Mutating a helical minibinder against RecX

The starting design was an 84-residue helical minibinder, modeled against the regulatory protein RecX from Prolixibacteraceae. The effects on binding described here may be plausible, but they and the structures behind them were computed, never measured.

Target sequence: MTELNNEQKQAFAKAAALCSRAEKSPGAIQKKLGQWGLAPEEAEAVMQLLFQQKFLDEERFASSYVRDKFRFNQWGRVKIAFHLKAEGISGPIISGAMDEINEDDYRDSLKRLLADKIRKTKAANHYDLKAKVVRFAQSRGFEPDLIFSIFDQLSTTD

Starting binder sequence: MSKEERRLIVEIFEILVKVLESLLSRIGDPEEAKDFRTRLDKMFALFKFKLQNSGDNPEEAFKEFLREFRRELERVADEIRESR

Computed backbone of the complex, before any changes:
């Protein structure tokens, strides 16, 4: 292991503490190290140790992010993937992280979201209602084909 | 504090972490149990790093570990209770 200087050791401890409280993307920690005054070369050594010691892990971050955004923010896969890409996570890792979402749970969550939005939406007619509800679900990041399919199911059972 | 006493305290803290990790099997959600294990492993790793770099003044590293360990112990206990 490369010996860190005292500035790097202090930065490592601060970054590791952040990573211990919650999963962090490598990009977020890289930004923090720069804000704390480390040169790129100094930050690289700290990042290398953070990975070696398992404080950082892209797959773990992505999996945790997918799970949290689906469960607590009710985001669909499209929106989750967009934000993970913005965090610098590669497509293969994003795709693998989506395995955190059980397909039946995903469909049920979307169904409940649509049903609730239908009840709460004032609309002039059925076409206006569908347009408003579909737009809402798309903005939450759900796939259009799935939204239409489930919306149609809800319309035919009532 | 002697080097021997410091080593003994580290060994005790490691045992505490292992005991808490052994309780994670009682959490009903396997993914939550995995998350707790990851946090506990990171907590102990950070403690060892701070202790290695504390020189003759390890007290803050000990206090920080004990505060974090207590917090995690409470969270695990709560989660086991809610899994029933």
């Amino acid at each position: 292991m490369t010996e860190l200087n005292n500035e790097q050791k202090q930065a490592f401890a601060k970054a590791a503490a952040l990573c211990s409280r919650a999963e962090k993307s490598p990009g977020a920690i890289q930004k923090k190290l720069g804000q704390w005054g480390l040169a790129p070369e100094e930050a690289e050594a700290v990042m290398q140790l953070l990975f070696q010691q398992k404080f950082l892990d892209e797959e773990r971050f992505a999996s945790s992010y997918v799970r949290d955004k689906f469960r607590f923010n009710q985001w669909g896969r499209v929106k989750i993937a967009f934000h993970l890409k913005a965090e610098g996570i590669s497509g293969p890792i994003i795709s693998g992280a989506m395995d955190e979402i059980n397909e039946d749970d995903y469909r049920d969550s979307l169904k409940r979201l649509l049903a609730d939005k239908i009840r709460k939406t004032k609309a002039a007619n059925h076409y206006d209602l569908k347009a408003k509800v579909v737009r809402f679900a798309q903005s939450r990041g759900f796939e259009p084909d799935l939204i239409f399919s489930i919306f149609d199911q809800l319309s035919t059972t009532d | 504090m002697s080097k021997e006493e410091r080593r003994l305290i580290v060994e005790i803290f490691e045992i505490l972490v292992k005991v808490l990790e052994s309780l994670l099997s009682r959490i009903g959600d396997p993914e939550e149990a995995k998350d707790f294990r990851t946090r506990l492993d990171k907590m102990f790793a950070l403690f060892k790093f701070k202790l290695q770099n504390s020189g003759d003044n390890p007290e803050e590293a000990f206090k920080e570990f004990l505060r974090e360990f207590r917090r995690e112990l409470e969270r695990v206990a709560d989660e086991i209770r809610e899994s029933r």

The binder met the target mainly through its second helix. At one end, binder L46 lay against target A13, A16, A17 and F55, binder A45 against F55, and binder F49 against K9 and F12, while binder N53 hydrogen-bonded to K9. In the middle, binder K42 formed a salt bridge with target E23, hydrogen-bonded to the backbone of C19 and rested on S20 and F55, close to the like-charged R60, which binder T38 touched. At the other end, binder E31 and D35 paired with target R67, and D29, in the preceding loop, with target R71.

Each round mutated the current lead, initially this design, and was judged against it.

When D29E/K42R/K50R was modeled in the first round, the complex was destabilized. Binder R42 kept the bonds to target C19 and E23 but moved off S20 toward K54 and R60, and R50 only grazed the target. Position 29 lost its salt bridge to target R71, as did E31 its bridge to R67. Losing these charge pairs may explain the decline.

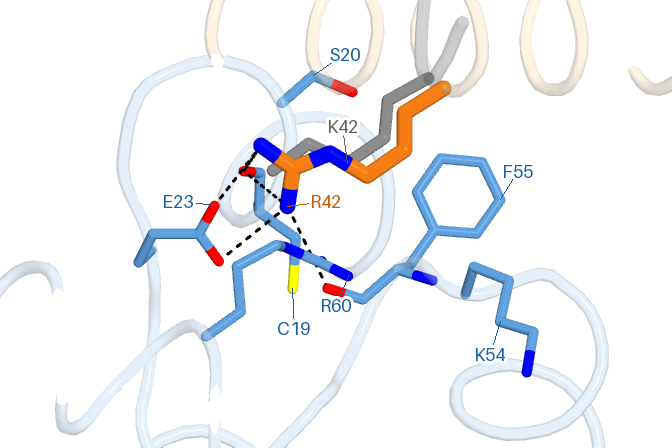
K42R beside target C19, S20, E23, F55 and R60, with the old side chain in gray, the new in orange and target residues in blue. Each close-up shows one of several predicted models, with close polar atoms joined by dashes; only those that persist from model to model count as bonds in the text.

E31R/K42R was classed as reducing predicted affinity. Reversing the charge at binder position 31 gained a salt bridge to target E100 but placed a positive charge beside R67, and binder D29 lost target R71. R42 again left target S20. The single acidic partner seemed poor compensation in a patch dominated by arginines.

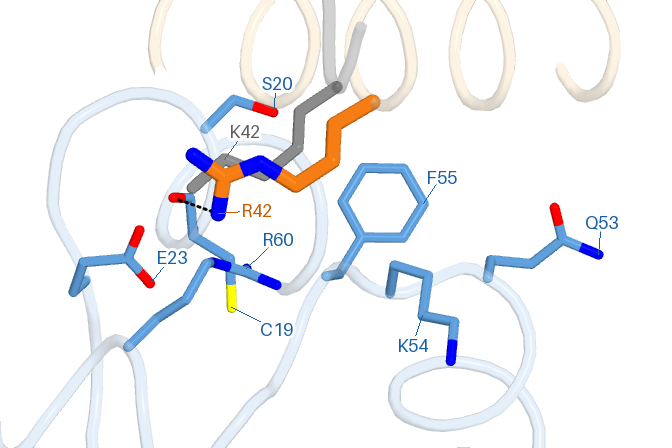
K42R among target C19, S20, E23, K54, F55 and R60.

The D35E/K42I variant was predicted to bind far more weakly than the current lead. No reliable bound structure emerged, so any explanation rests on the earlier contacts. Isoleucine could not supply the bonds binder K42 made to target C19 and E23, and the longer glutamate may have fitted target R67 less well.

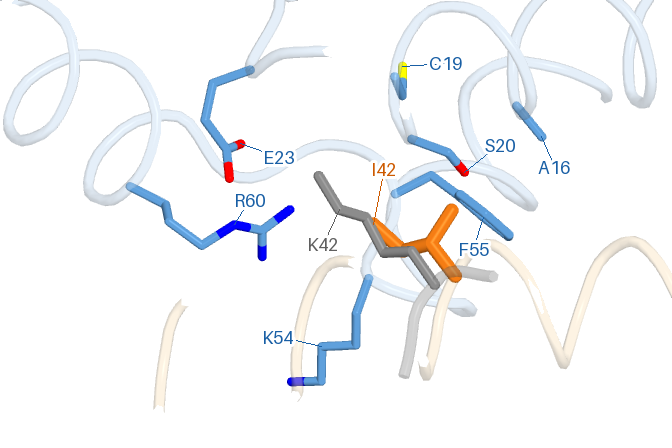
K42I, overlaid on the earlier pose, near target C19, E23 and F55.

For K42N/F49R, binding was expected to be much weaker, and the model could not place the binder confidently. Asparagine is neutral and probably too short to reach target E23. Arginine at binder position 49 replaced an aromatic ring that had lain on target F12 and would have brought a positive charge toward K9.

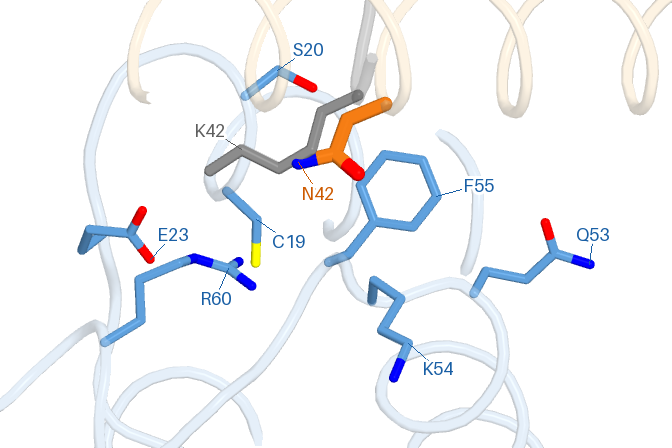
K42N, overlaid on the earlier pose, near target C19, S20 and E23.

D35V/N53F yielded a binder predicted to grip the target far less firmly. Binder V35 could not pair with target R67, and the neighboring bridge from D29 to target R71 also disappeared. Binder F53 lay against target K9 and Q10 but gave up the hydrogen bond to K9. The added hydrophobic surface apparently did not repay these polar losses.

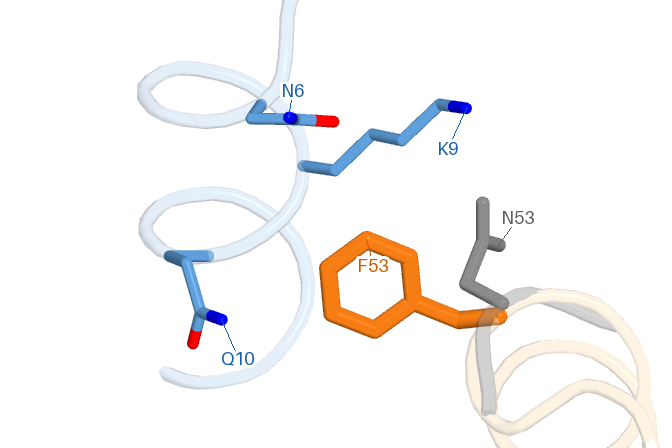
N53F beside target N6, K9 and Q10.

The prediction for R39N/L46F/F49V was a steep fall in binding, with no dependable pose. Binder R39 had only brushed target S20, so the other two mutations were the likelier causes. Phenylalanine may have been too bulky where binder L46 met the target's alanines, and valine too small to cover target K9 and F12.

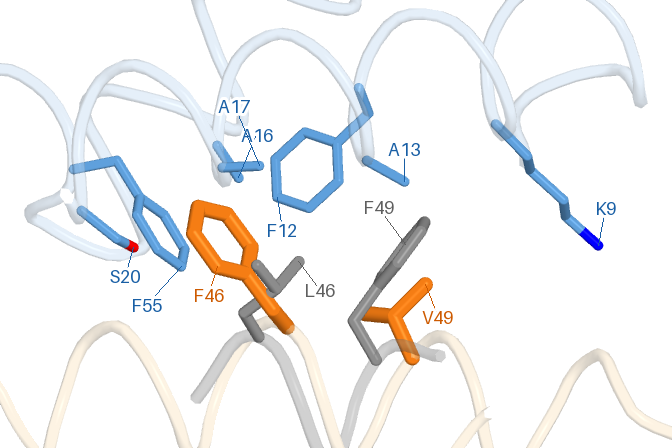
L46F and F49V, overlaid on the earlier pose, near target K9, F12, A13, A16, A17 and F55.

Modeling R39P/K42R/F49V greatly destabilized the complex and left its geometry uncertain. Proline lacks a backbone amide hydrogen, so at binder position 39 it could have distorted the very helix that formed the interface. Its effect could not be separated from those of a larger residue at 42 and a smaller one at 49.

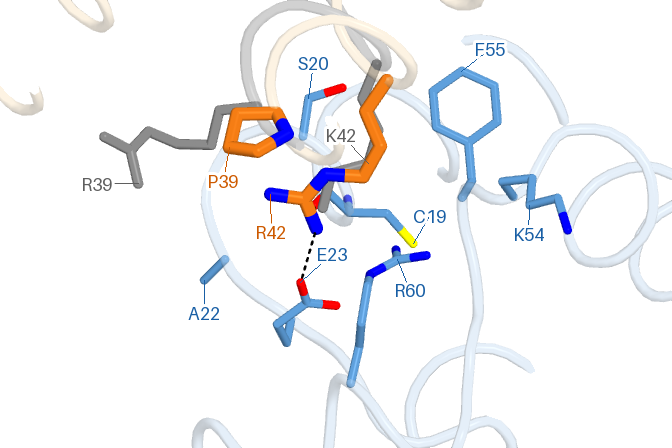
K42R and R39P near target C19, S20, A22, E23 and F55.

L46F/K50Y/N53F fell in the class of strongly reduced predicted affinity, without a credible binding arrangement. Three aromatic rings on successive turns of the binder helix may have crowded the surface around target A13, A16 and A17. Phenylalanine at binder position 53 also could not hydrogen-bond to target K9.

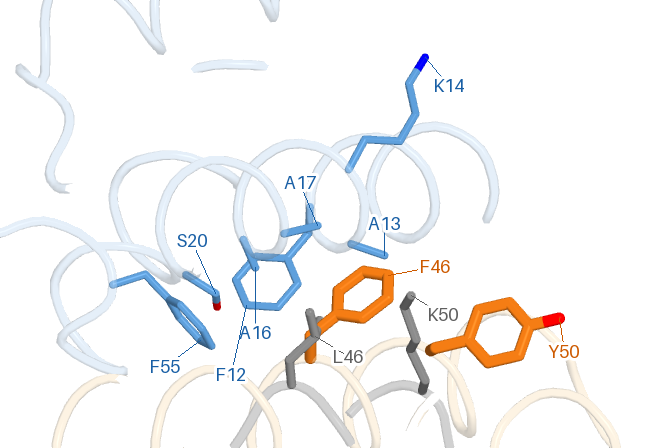
L46F and K50Y, overlaid on the earlier pose, near target A13, K14, A16, A17 and F55.

Against the current lead, E31K/T38Q/K42D was computed to bind much more weakly, and no pose could be trusted. Both charge reversals would have turned attraction into repulsion, with binder K31 facing target R67 and binder D42 facing target E23. The part played by T38Q, beside target R60, remained unknown.

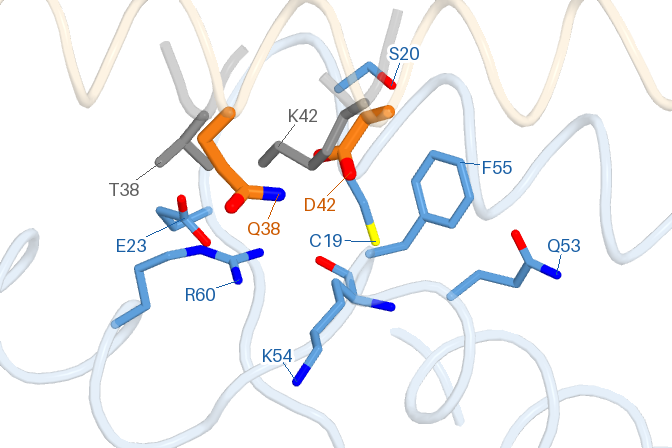
K42D and T38Q, overlaid on the earlier pose, near target C19, E23, F55 and R60.

Far weaker binding was expected for D35N/K42R/L46R, which also lacked a convincing bound structure. Binder R46 would have pressed a charged group onto the nonpolar surface of target A16, A17 and F55. Alongside the substitution at 42, D35N removed a charge that had paired with target R67.

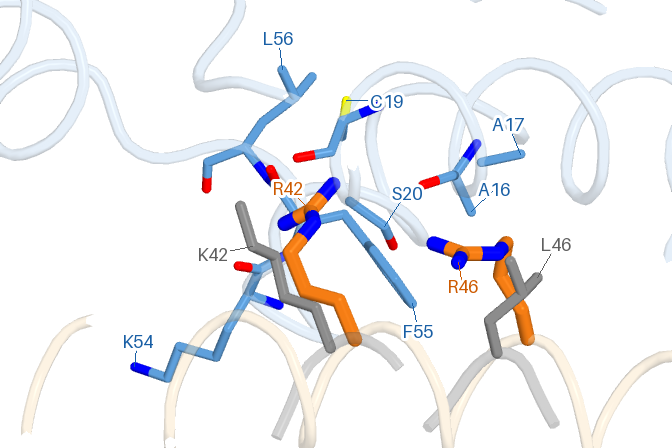
L46R and K42R, overlaid on the earlier pose, near target A16, A17, C19, S20 and F55.

T38I/A45K produced a binder predicted to hold the target more firmly. Binder I38 stayed against target R60, offering a more hydrophobic surface to the arginine's aliphatic stem. Binder K45 retained the contact with target F55 and reached far enough to hydrogen-bond to the backbone of Q53. Either mutation could have supplied the gain, and both were carried forward in the new lead.

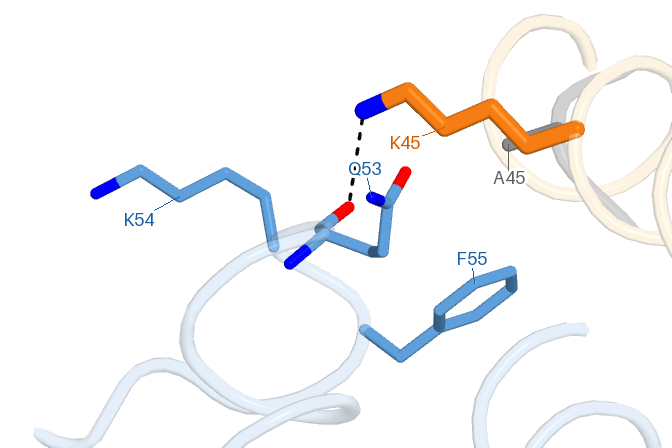
A45K beside target Q53, K54 and F55.

For E32S/A61V, predicted binding was essentially flat. Neither binder position, one in the second helix and one in the third, touched the target consistently before or after mutation, which fitted the lack of effect. The current lead was kept without them.

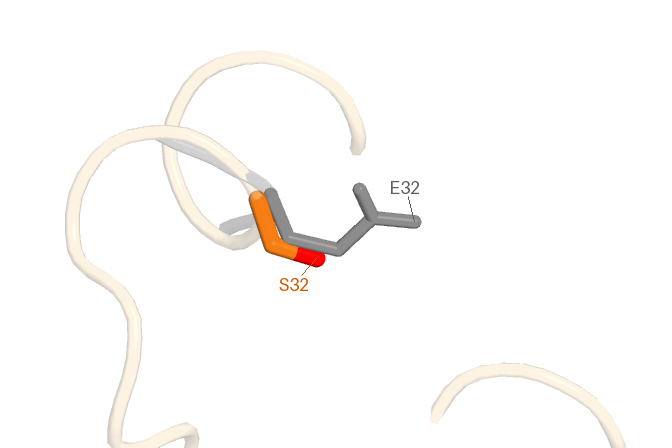
E32S, with no target residue close enough to be drawn.

When M43I/E74A was modeled, the complex was stabilized, and this variant became the current lead. Binder I43 only skimmed target S20, as the methionine had, and position 74 in the third helix remained out of contact. Binder K50 now settled against target A13, perhaps through a small shift in packing, but the mutated residues' own contacts did not explain the gain.

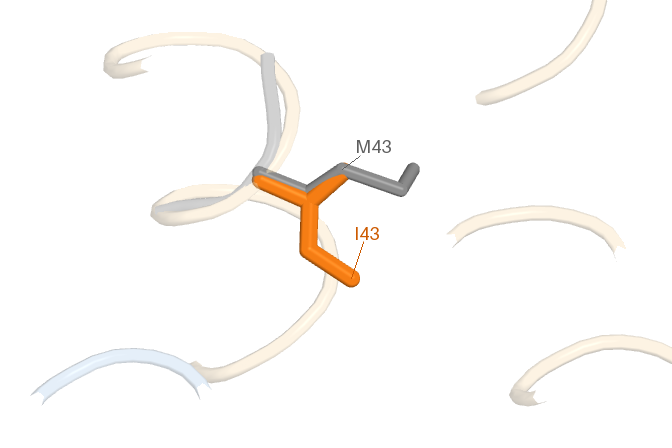
M43I, with no target residue near enough to be shown.

K42R/E68N was classed as sharply lowering predicted affinity. Binder R42 still bonded to target C19 and E23 but once more lost S20. Binder N68 gave up the glutamate's salt bridge to target R21, and binder E31 lost its bridge to R67. The recurring loss of S20 suggested that arginine fitted this site less closely than lysine, although K42R was never tested alone.

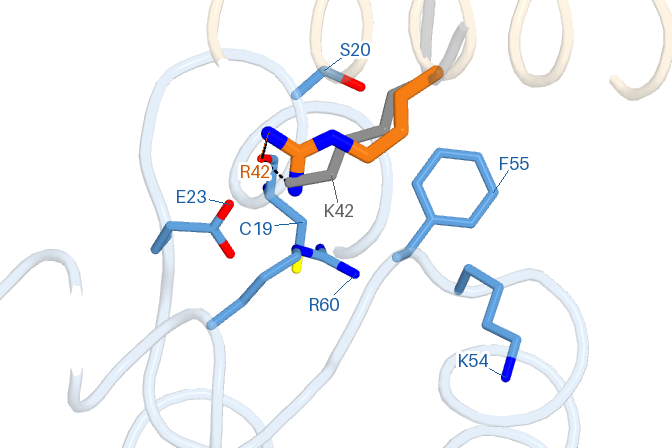
K42R beside target C19, S20, E23, F55 and R60.

The D35N/L46F variant was predicted to bind far less tightly than the current lead, with no well-defined pose. It combined the loss of a charge facing target R67 with extra bulk against target A13, A16 and A17. Every variant altering binder D35 or L46 had fared badly, though always in company with other mutations.

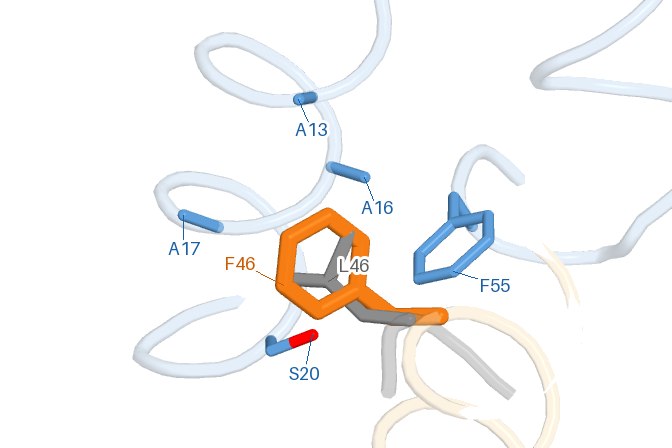
L46F near target A13, A16, A17, S20 and F55.

For G28K/E31D/E68A, binding was expected to be stronger, and all three mutations entered the current lead. The shorter binder D31 lay against target R67 and formed a salt bridge with R71, while binder K28 made no lasting contact. Binder A68 lost the bridge to target R21, but binder R39 now rested on that residue. The bridge thus seemed dispensable, which made K42R the likelier liability in K42R/E68N.

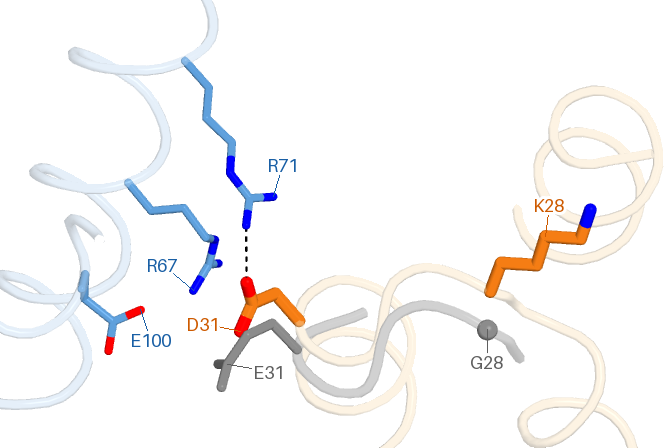
E31D and G28K near target R67, R71 and E100.

D31E/R39Q gave a binder predicted to grip much less firmly. Restored to glutamate, binder position 31 engaged neither target R67 nor R71, yet stayed near the like-charged E100. Binder Q39 hydrogen-bonded to the backbone of target S20 but no longer lay against S20 and R21. Binder D29 also lost target R71, and binder R71 moved off target R21. The result was consistent with aspartate being the better length at 31, although R39Q may have shared the responsibility.

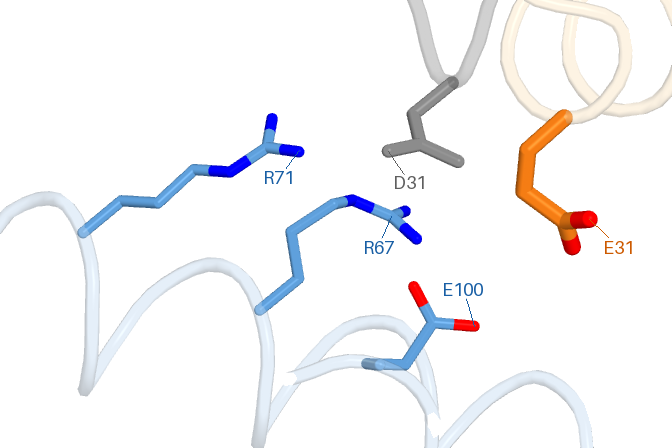
D31E near target R67, R71 and E100.

The best design overall was therefore the lead produced by G28K/E31D/E68A. It carried G28K/E31D/T38I/M43I/A45K/E68A/E74A relative to the starting design and was predicted to bind far better, with a confidently modeled interface.

Final binder sequence: MSKEERRLIVEIFEILVKVLESLLSRIKDPDEAKDFRIRLDKIFKLFKFKLQNSGDNPEEAFKEFLRAFRRELARVADEIRESR

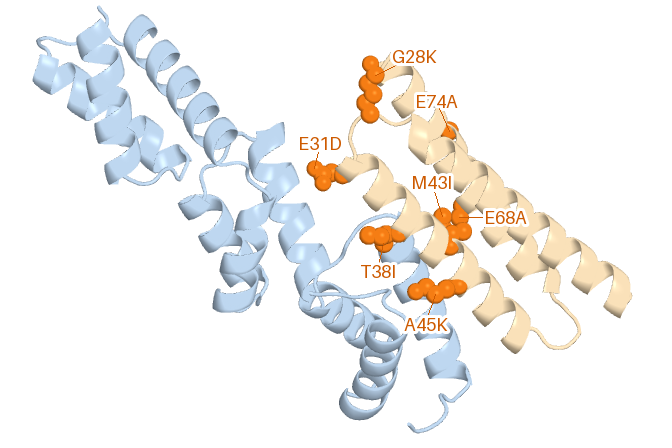
The final complex, with the target in pale blue, the binder in pale orange and side chains that differ from the start as orange spheres.

For this target, the predictions favored a helix with a hydrophobic end, a central lysine and an acidic end. The hydrophobic end was best served by binder L46 on target A13, A16, A17 and F55 and by binder F49 on target K9 and F12, with N53 hydrogen-bonding to K9. In the center, binder K42 joined target C19, S20, E23 and F55, and no variant replacing it, even with arginine, matched the lead it came from. Around it, the best design used binder I38 against target R60, R39 against S20 and R21, and K45 to reach the backbone of Q53. At the acidic end, aspartates at binder positions 29, 31 and 35 suited target R67 and R71.

The predictions argued against replacing K42, putting a larger ring or a charge at 46, shrinking or charging 49, neutralizing or reversing the acidic residues at the interface, and placing proline in the binding helix. Because every round combined mutations, these preferences remain inferences about predicted binding rather than isolated effects.